User: The target is an AraC family transcriptional regulator from the FCB group, possibly just one domain of it.

Target sequence: MSSLHELVETFRQDLPSPDPAWPPMVQETVAYLHHHLFDPDFSVATLRDTLRLHDHNVSSVFAACLGSGIRAYVNRRRVEAAQMLLRQTTASITEVALAVGYANVSTFTQAFRRATGLTPTTYRQAQKK

Starting antibody Fv, numbered sequentially along each chain: VH: QVQLQESGAELVRPGASVKLSCKASGYTFTDYDMNWVKQRPGQGLEWIGNIDPDDGYTNYNQKFKDKATLTVDKSSNTAYIQLSSPTSEDSAVYYCTRWDKEDRYWGQGTTLTVSA VL: DIQLTQSPALMSASPGEKVTMTCSASSSVSLFYWYQQKPRSSPKPWIYLASNLASGVPARFSGSGSGTSYSLTISSMEAEDAATYYCQQLSNSSVTFGGGTKLELK

Predicted complex (target, then binder):
Amino acid sequence: MSSLHELVETFRQDLPSPDPAWPPMVQETVAYLHHHLFDPDFSVATLRDTLRLHDHNVSSVFAACLGSGIRAYVNRRRVEAAQMLLRQTTASITEVALAVGYANVSTFTQAFRRATGLTPTTYRQAQKK
Amino acid sequence: QVQLQESGAELVRPGASVKLSCKASGYTFTDYDMNWVKQRPGQGLEWIGNIDPDDGYTNYNQKFKDKATLTVDKSSNTAYIQLSSPTSEDSAVYYCTRWDKEDRYWGQGTTLTVSA
Amino acid sequence: DIQLTQSPALMSASPGEKVTMTCSASSSVSLFYWYQQKPRSSPKPWIYLASNLASGVPARFSGSGSGTSYSLTISSMEAEDAATYYCQQLSNSSVTFGGGTKLELK
Repeated sequence: MSSLHELVETFRQDLPSPDPAWPPMVQETVAYLHHHLFDPDFSVATLRDTLRLHDHNVSSVFAACLGSGIRAYVNRRRVEAAQMLLRQTTASITEVALAVGYANVSTFTQAFRRATGLTPTTYRQAQKK
Repeated sequence: QVQLQESGAELVRPGASVKLSCKASGYTFTDYDMNWVKQRPGQGLEWIGNIDPDDGYTNYNQKFKDKATLTVDKSSNTAYIQLSSPTSEDSAVYYCTRWDKEDRYWGQGTTLTVSA
Repeated sequence: DIQLTQSPALMSASPGEKVTMTCSASSSVSLFYWYQQKPRSSPKPWIYLASNLASGVPARFSGSGSGTSYSLTISSMEAEDAATYYCQQLSNSSVTFGGGTKLELK
């Protein structure tokens, strides 16, 4: 438990800093996302409320800078962290899902398969070679 | 391939509400905003607004805030624009368009004609 | 809102001529694009982020500029380049297009 927490915290801290050439709103959004990446109740609506981005074109400007929408970015980074946990630990699939911010295994497995083409179990097994 | 297939041309009488559609394929529909752009005959391009298909959040050009309503149906990967109380000023081609860093995908456009 | 002013509204060029058109913004912008449009067609992405050619755009095209001043250049005009060109900005508060520059073959 503390081992998973330490690993995901290190992952979060090692994420690239926002590109200073991006509009300030995008830099602030990426910084917020990196701090809240693993929060199970994360939502783009909460991001808009917290950063006071109502009436702002945040999702489109974000996509123009990063190549995808905000939710897609969060899911990609969560799956990357999950891949790291699957390689480096023997934690259960449920423990990995919770550690990277998914409320349940089913949602996690769907996101993981969409991003990697494999289930989490199959991915871990493939890494043992 | 990303494709945006818009509904066919519409001819309506003034005041008869109209709803145009844009069916998306080739990508995860909820990952990108859908933008709508108006072009009157022989005129330039005007941004109407956009919608985030994930939660339905909309941004409108103030000029169109009382004219256009943007919605989505996630189950059919379809975005909609509804125009209230159309007048001859609303006769135009309406484009749906999805934007990312390098790529700008445009539908073929839907011609709306509001007859007198 | 940020206004984009394209100049000239209409121009002609002979094959082989260098063509330059401009787009001025009422305040500084950072996400800037160009489109080519021919009659009865949707706008085609042409230049993204001020200076990068979209896929399939001939190398004779280039884009430059920053802040409030942007340009599109054709190093040597070809007949197929006759079209209307639109500039566009994307910001947190708005999306704005220029009024267009119609380029005709002389």

All structures and binding effects here are computed, not measured.

Do heavy Lys101Leu and light Ser30Trp undermine what the starting design already does well?

Reply: Yes, predicted binding is far worse. Heavy Lys101 in CDR-H3 makes a backbone hydrogen bond with target Ala63 and rests against Ala64, while light Ser30 grazes target Pro23. The mutant cannot be placed reliably on the target, so neither mutation can be singled out. The starting design remains the working design.

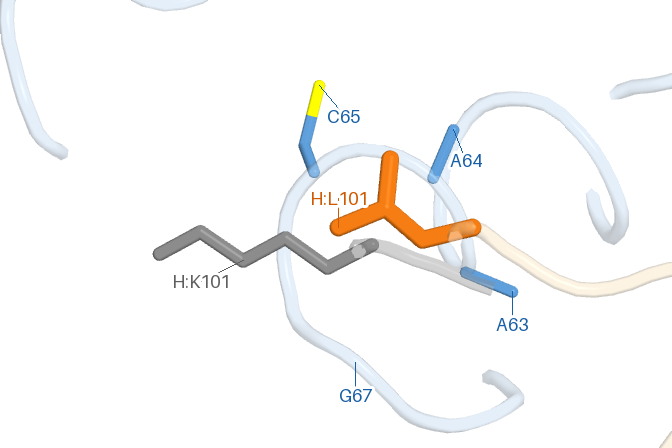
Heavy Lys101Leu near target Ala63 and Ala64, with the old side chain gray, the new one orange and target residues blue. Dashes in these pictures mark polar contacts in a single prediction; only those that persist from model to model count as bonds in the text.

User: Would heavy Tyr57His with light Ser93Arg be a step backward?

Reply: No, a predicted step forward, and both enter the working design. In CDR-H2, histidine keeps tyrosine's contact with target Arg48, leans on target His54, and hydrogen-bonds to that residue's backbone instead of target Asp55's. In CDR-L3, Ser93 has no lasting contact, whereas arginine reaches target Asp55 to form a salt bridge. That charge pairing plausibly helps, though the mutations arrive together.

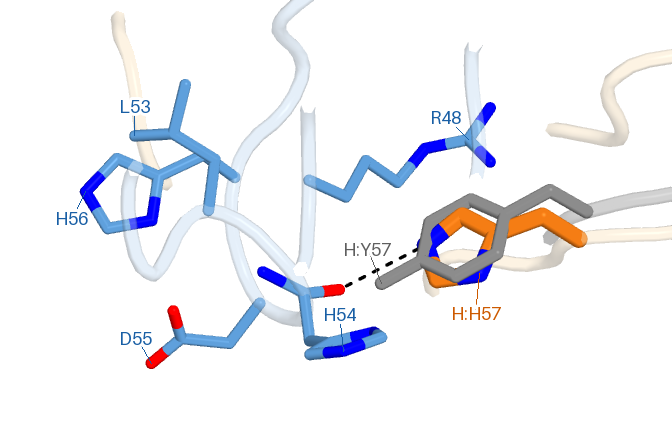
Heavy Tyr57His beside target Arg48, His54 and Asp55.

User: Does heavy Asp55His leave the target bound more firmly?

Reply: No, less firmly in the model, so it is dropped. This CDR-H2 aspartate forms a salt bridge with target Arg48, while histidine only brushes target Val44. Losing the negative charge beside an arginine is the likely cost.

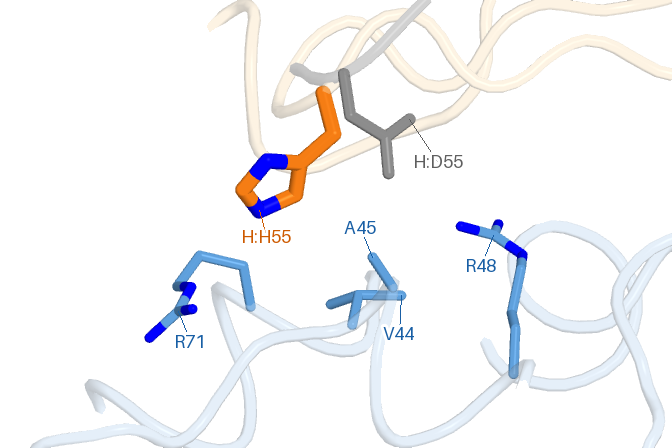
Heavy Asp55His with target Val44, Arg48 and Arg71.

User: Weaker or stronger: the binder with heavy Asn35Gln?

Reply: Stronger, by prediction, and it joins the working design. Asn35 in CDR-H1 scarcely reaches target Ser60, but glutamine hydrogen-bonds to it. The extra methylene apparently brings the same amide group within range.

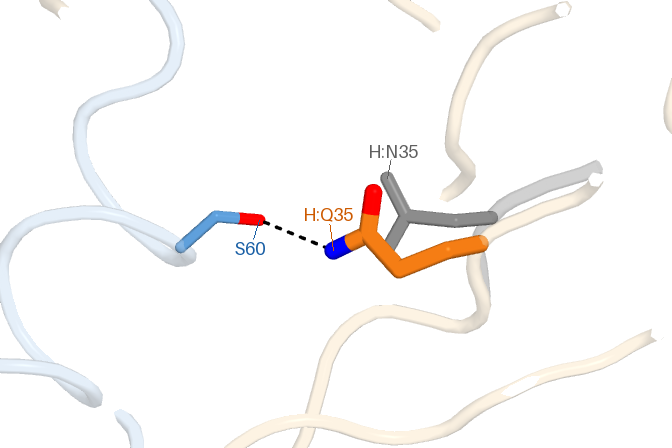
Heavy Asn35Gln next to target Ser60.

User: Rank the mutant with heavy Asn50Ser, light Ser30Asp and light Arg93Gly against the working design.

Reply: The working design is predicted to bind more strongly, and it stays. Heavy Asn50 in CDR-H2 hydrogen-bonds to target Asn57 and Ser60, and the shorter serine keeps neither bond. Light Gly93 gives up the salt bridge to target Asp55 and the packing against His56. Light Asp30 settles against target Pro23, but CDR-H1 loses hydrogen bonds to target Gly67 and Gly69. The blame cannot be apportioned.

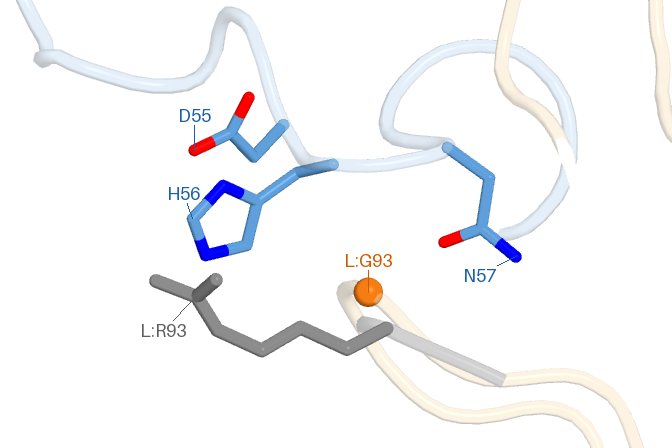
Light Arg93Gly near target Asp55, His56 and Asn57.

User: Do heavy Asp100Glu and Arg104Ser undermine the working design?

Reply: No, the mutant keeps pace in the predictions, and neither mutation is adopted. In CDR-H3, Asp100 lies against target Gly67, while the longer glutamate only skims Ala63, Ala64 and Gly67. Heavy position 104 has no persistent contact either way, so little seems to depend on these exact side chains.

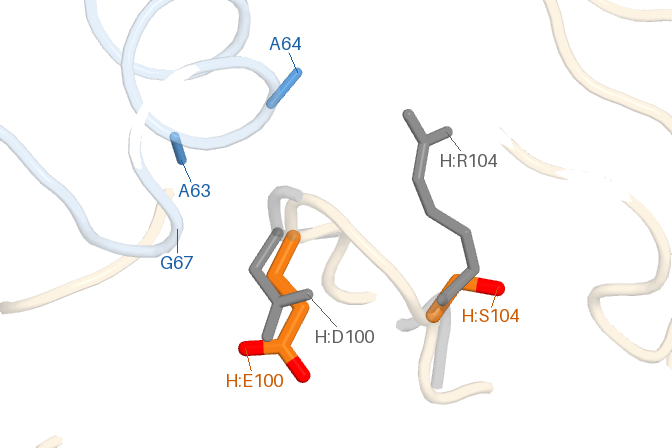
Heavy Asp100Glu and Arg104Ser, shown with target Ala63, Ala64 and Gly67.

User: Would heavy Asn50Asp be a step backward?

Reply: Yes, predicted binding worsens, so Asn50 stays. Aspartate keeps the hydrogen bond to target Ser60 but loses the one to Asn57, and heavy Asp31 and Asp33 also shed contacts. Asparagine can both donate and accept hydrogen bonds, whereas charged aspartate only accepts. Since the earlier serine also loses the Asn57 bond, both reach and a donor group probably matter.

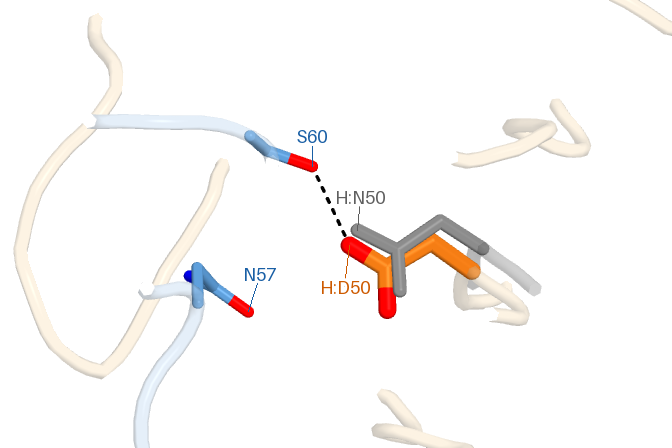
Heavy Asn50Asp beside target Asn57 and Ser60.

User: Is the target held more firmly with light Ser91Asp?

Reply: No, about as firmly in the model, and the working design is unchanged. This CDR-L3 position bonds to target Asn57 through its backbone, which either residue can supply. Light Asn92 and Arg93 gain hydrogen bonds to target His56, without a clear overall benefit.

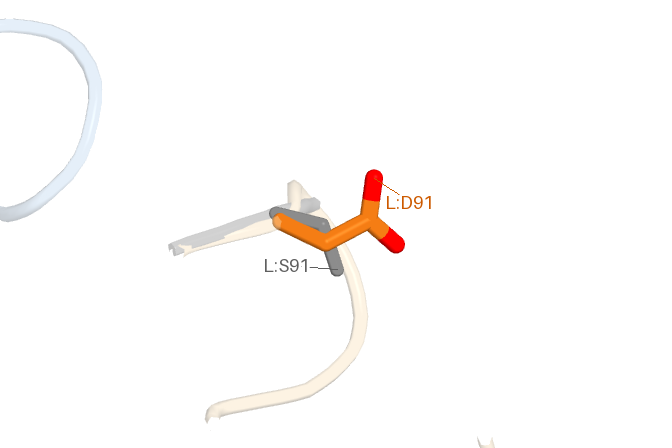
Light Ser91Asp, with no target residue close enough to be drawn.

User: Weaker or stronger: the binder with light Leu90Ser, Arg93Thr and Val95Lys?

Reply: Far weaker, by prediction, so all three are discarded. In the working design, Leu90 nestles against target Ser60 and Val61, Arg93 pairs with target Asp55, and Val95 grazes target Asn57. The mutant has no dependable bound arrangement to inspect. Removing a hydrophobic contact and a salt bridge together may be too much for CDR-L3, and the added lysine could contribute.

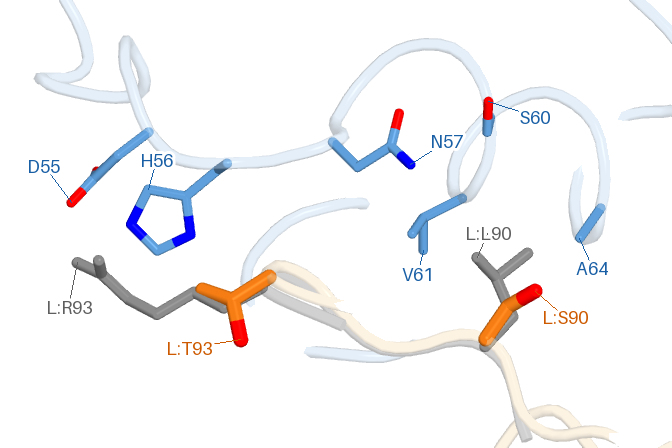
Light Arg93Thr and Leu90Ser with target Asp55, His56, Ser60 and Val61.

User: Which binds more strongly, the working design or a mutant with heavy Asp33Ala and light Ser30Asn?

Reply: Neither; they look equivalent in the predictions, so the working design stands. Heavy Asp33 in CDR-H1 contacts target Ser59 and hydrogen-bonds to Ser60's side chain and backbone, while alanine hardly meets either residue. Light Asn30 sits closer against target Pro23 than serine does. That may compensate, or Asp33 may contribute less than its bonds suggest.

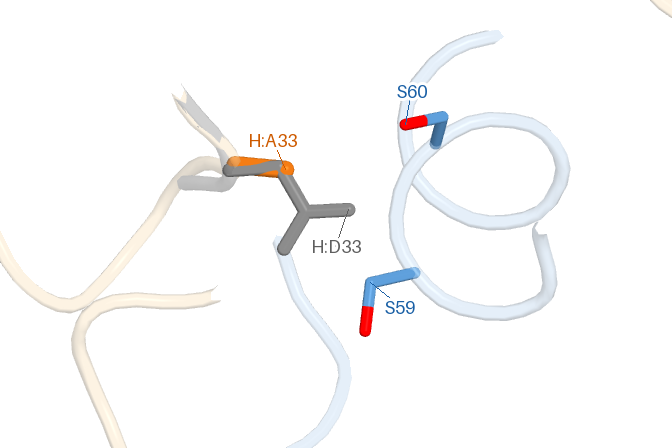
Heavy Asp33Ala near target Ser59 and Ser60.

User: Does heavy His57Asp undermine what the working design does well?

Reply: No, predicted binding keeps pace, though His57 is retained. Aspartate adds a salt bridge to target Arg48 but gives up histidine's packing and backbone bond at target His54. Heavy Asn59 also loses its bond to target His56. The gains and losses appear to cancel.

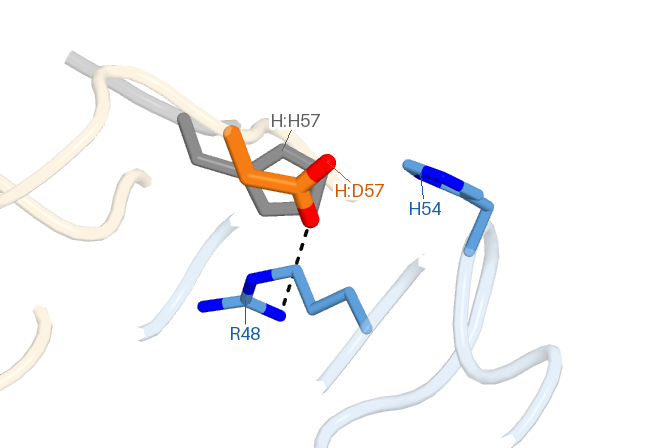
Heavy His57Asp with target Arg48 and His54.

User: Would heavy His57Asp combined with light Arg93Ser be a step backward?

Reply: Yes, computed binding worsens, and the pair is dropped. Heavy Asp57 again forms a salt bridge with target Arg48 and now hydrogen-bonds to His54. Light Ser93, however, loses the salt bridge to target Asp55, and both it and light Asn92 lose their packing against target His56. Because His57Asp alone is neutral, the decline points to the missing arginine.

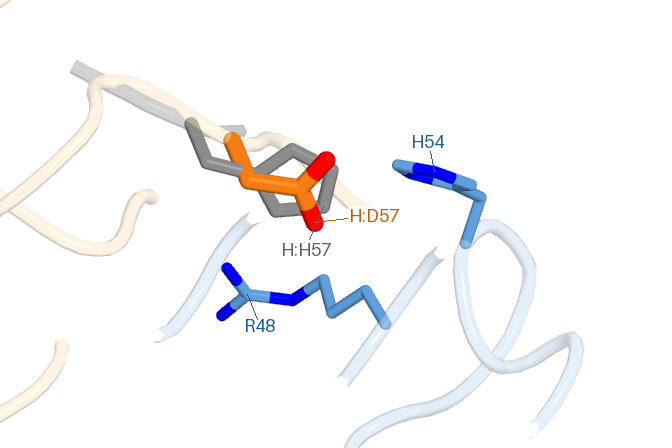
Heavy His57Asp shown against target Arg48 and His54.

User: Do light Leu31Tyr and Tyr33Arg leave the target bound more firmly?

Reply: No, much less firmly in the model, so neither is kept. In CDR-L1, Leu31 fits against target Pro23, Val61 and Cys65, and tyrosine keeps these contacts while adding Ala64. Light position 33 only brushes Ala64 either way. Heavy Thr28 gains a bond to target Arg114, but heavy Asp31 and Tyr32 lose theirs to target Gly69 and Gly67. The local contacts do not explain so large a drop; extra bulk or charge near this nonpolar patch may shift the whole antibody.

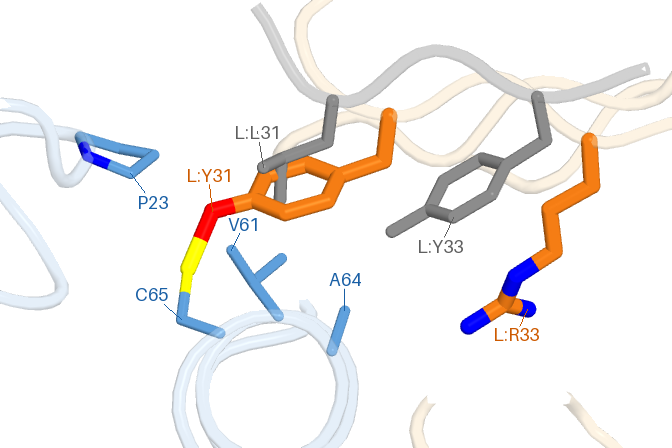
Light Leu31Tyr and Tyr33Arg beside target Pro23, Val61, Ala64 and Cys65.

User: Weaker or stronger: the binder with heavy Asp54Gly, heavy Arg104Gln and light Ser91Asp?

Reply: Stronger, by prediction, and all three enter the working design. Heavy Gly54 in CDR-H2 gives up aspartate's salt bridge to target Arg71, but the backbone of heavy Thr30 now bonds to that arginine, and heavy Tyr32 gains contact with target Ala63. Heavy position 104 still makes no lasting contact, and light Asp91 keeps the backbone bond to target Asn57. Glycine may give Arg71 room to settle, but no mutation can be credited individually, and Ser91Asp alone is neutral.

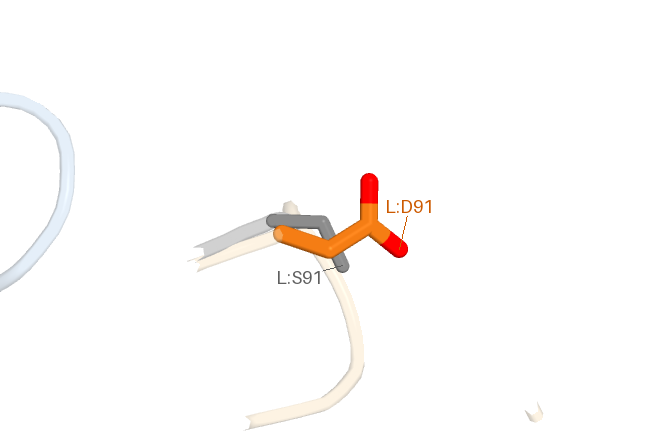
Light Ser91Asp, drawn without target residues because none lies close enough.

User: Which design is best overall, and what does this target want from a binder?

Reply: That last mutant is best, with a confidently modelled interface and far better predicted binding than the start. It carries heavy Asn35Gln, Asp54Gly, Tyr57His and Arg104Gln, plus light Ser91Asp and Ser93Arg.

Final sequence: VH: QVQLQESGAELVRPGASVKLSCKASGYTFTDYDMQWVKQRPGQGLEWIGNIDPGDGHTNYNQKFKDKATLTVDKSSNTAYIQLSSPTSEDSAVYYCTRWDKEDQYWGQGTTLTVSA VL: DIQLTQSPALMSASPGEKVTMTCSASSSVSLFYWYQQKPRSSPKPWIYLASNLASGVPARFSGSGSGTSYSLTISSMEAEDAATYYCQQLDNRSVTFGGGTKLELK

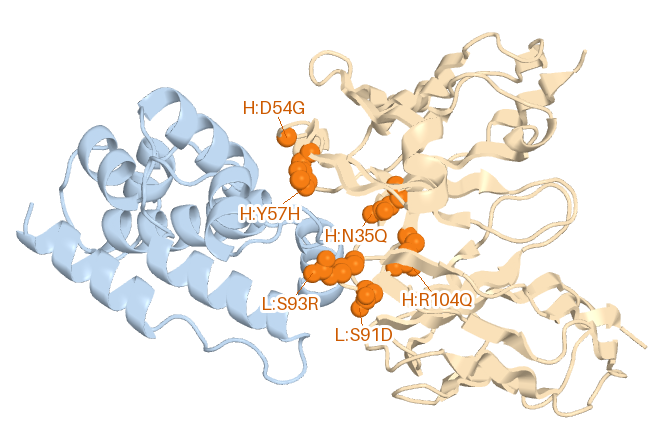
The final complex, with the target pale blue, the binder pale orange and side chains that differ from the start as orange spheres.

The predictions favor well-placed complementary charges. Heavy Asp52 and Asp55 pair with target Arg48 and Arg71, and light Arg93 pairs with target Asp55. Not every salt bridge pays: heavy 54 does without one, and heavy 57 fares about equally with histidine or aspartate.

Around target Asn57 and Ser60, they favor neutral amides of the right length, glutamine at heavy 35 and asparagine at heavy 50. Leucines at light 31 and 90 cover the nonpolar patch around target Val61. Backbone bonds from heavy Asp31 and Lys101 and light Asp91 and Asn92 complete the modelled grip, while heavy 33, 100 and 104 appear more tolerant.

They disfavor removing the charge at heavy 55 or light 93, and shortening or charging heavy 50. The largest predicted losses come from combinations that alter the light-chain leucines or pair heavy Lys101Leu with light Ser30Trp, so those are best avoided even though the individual culprits remain unresolved.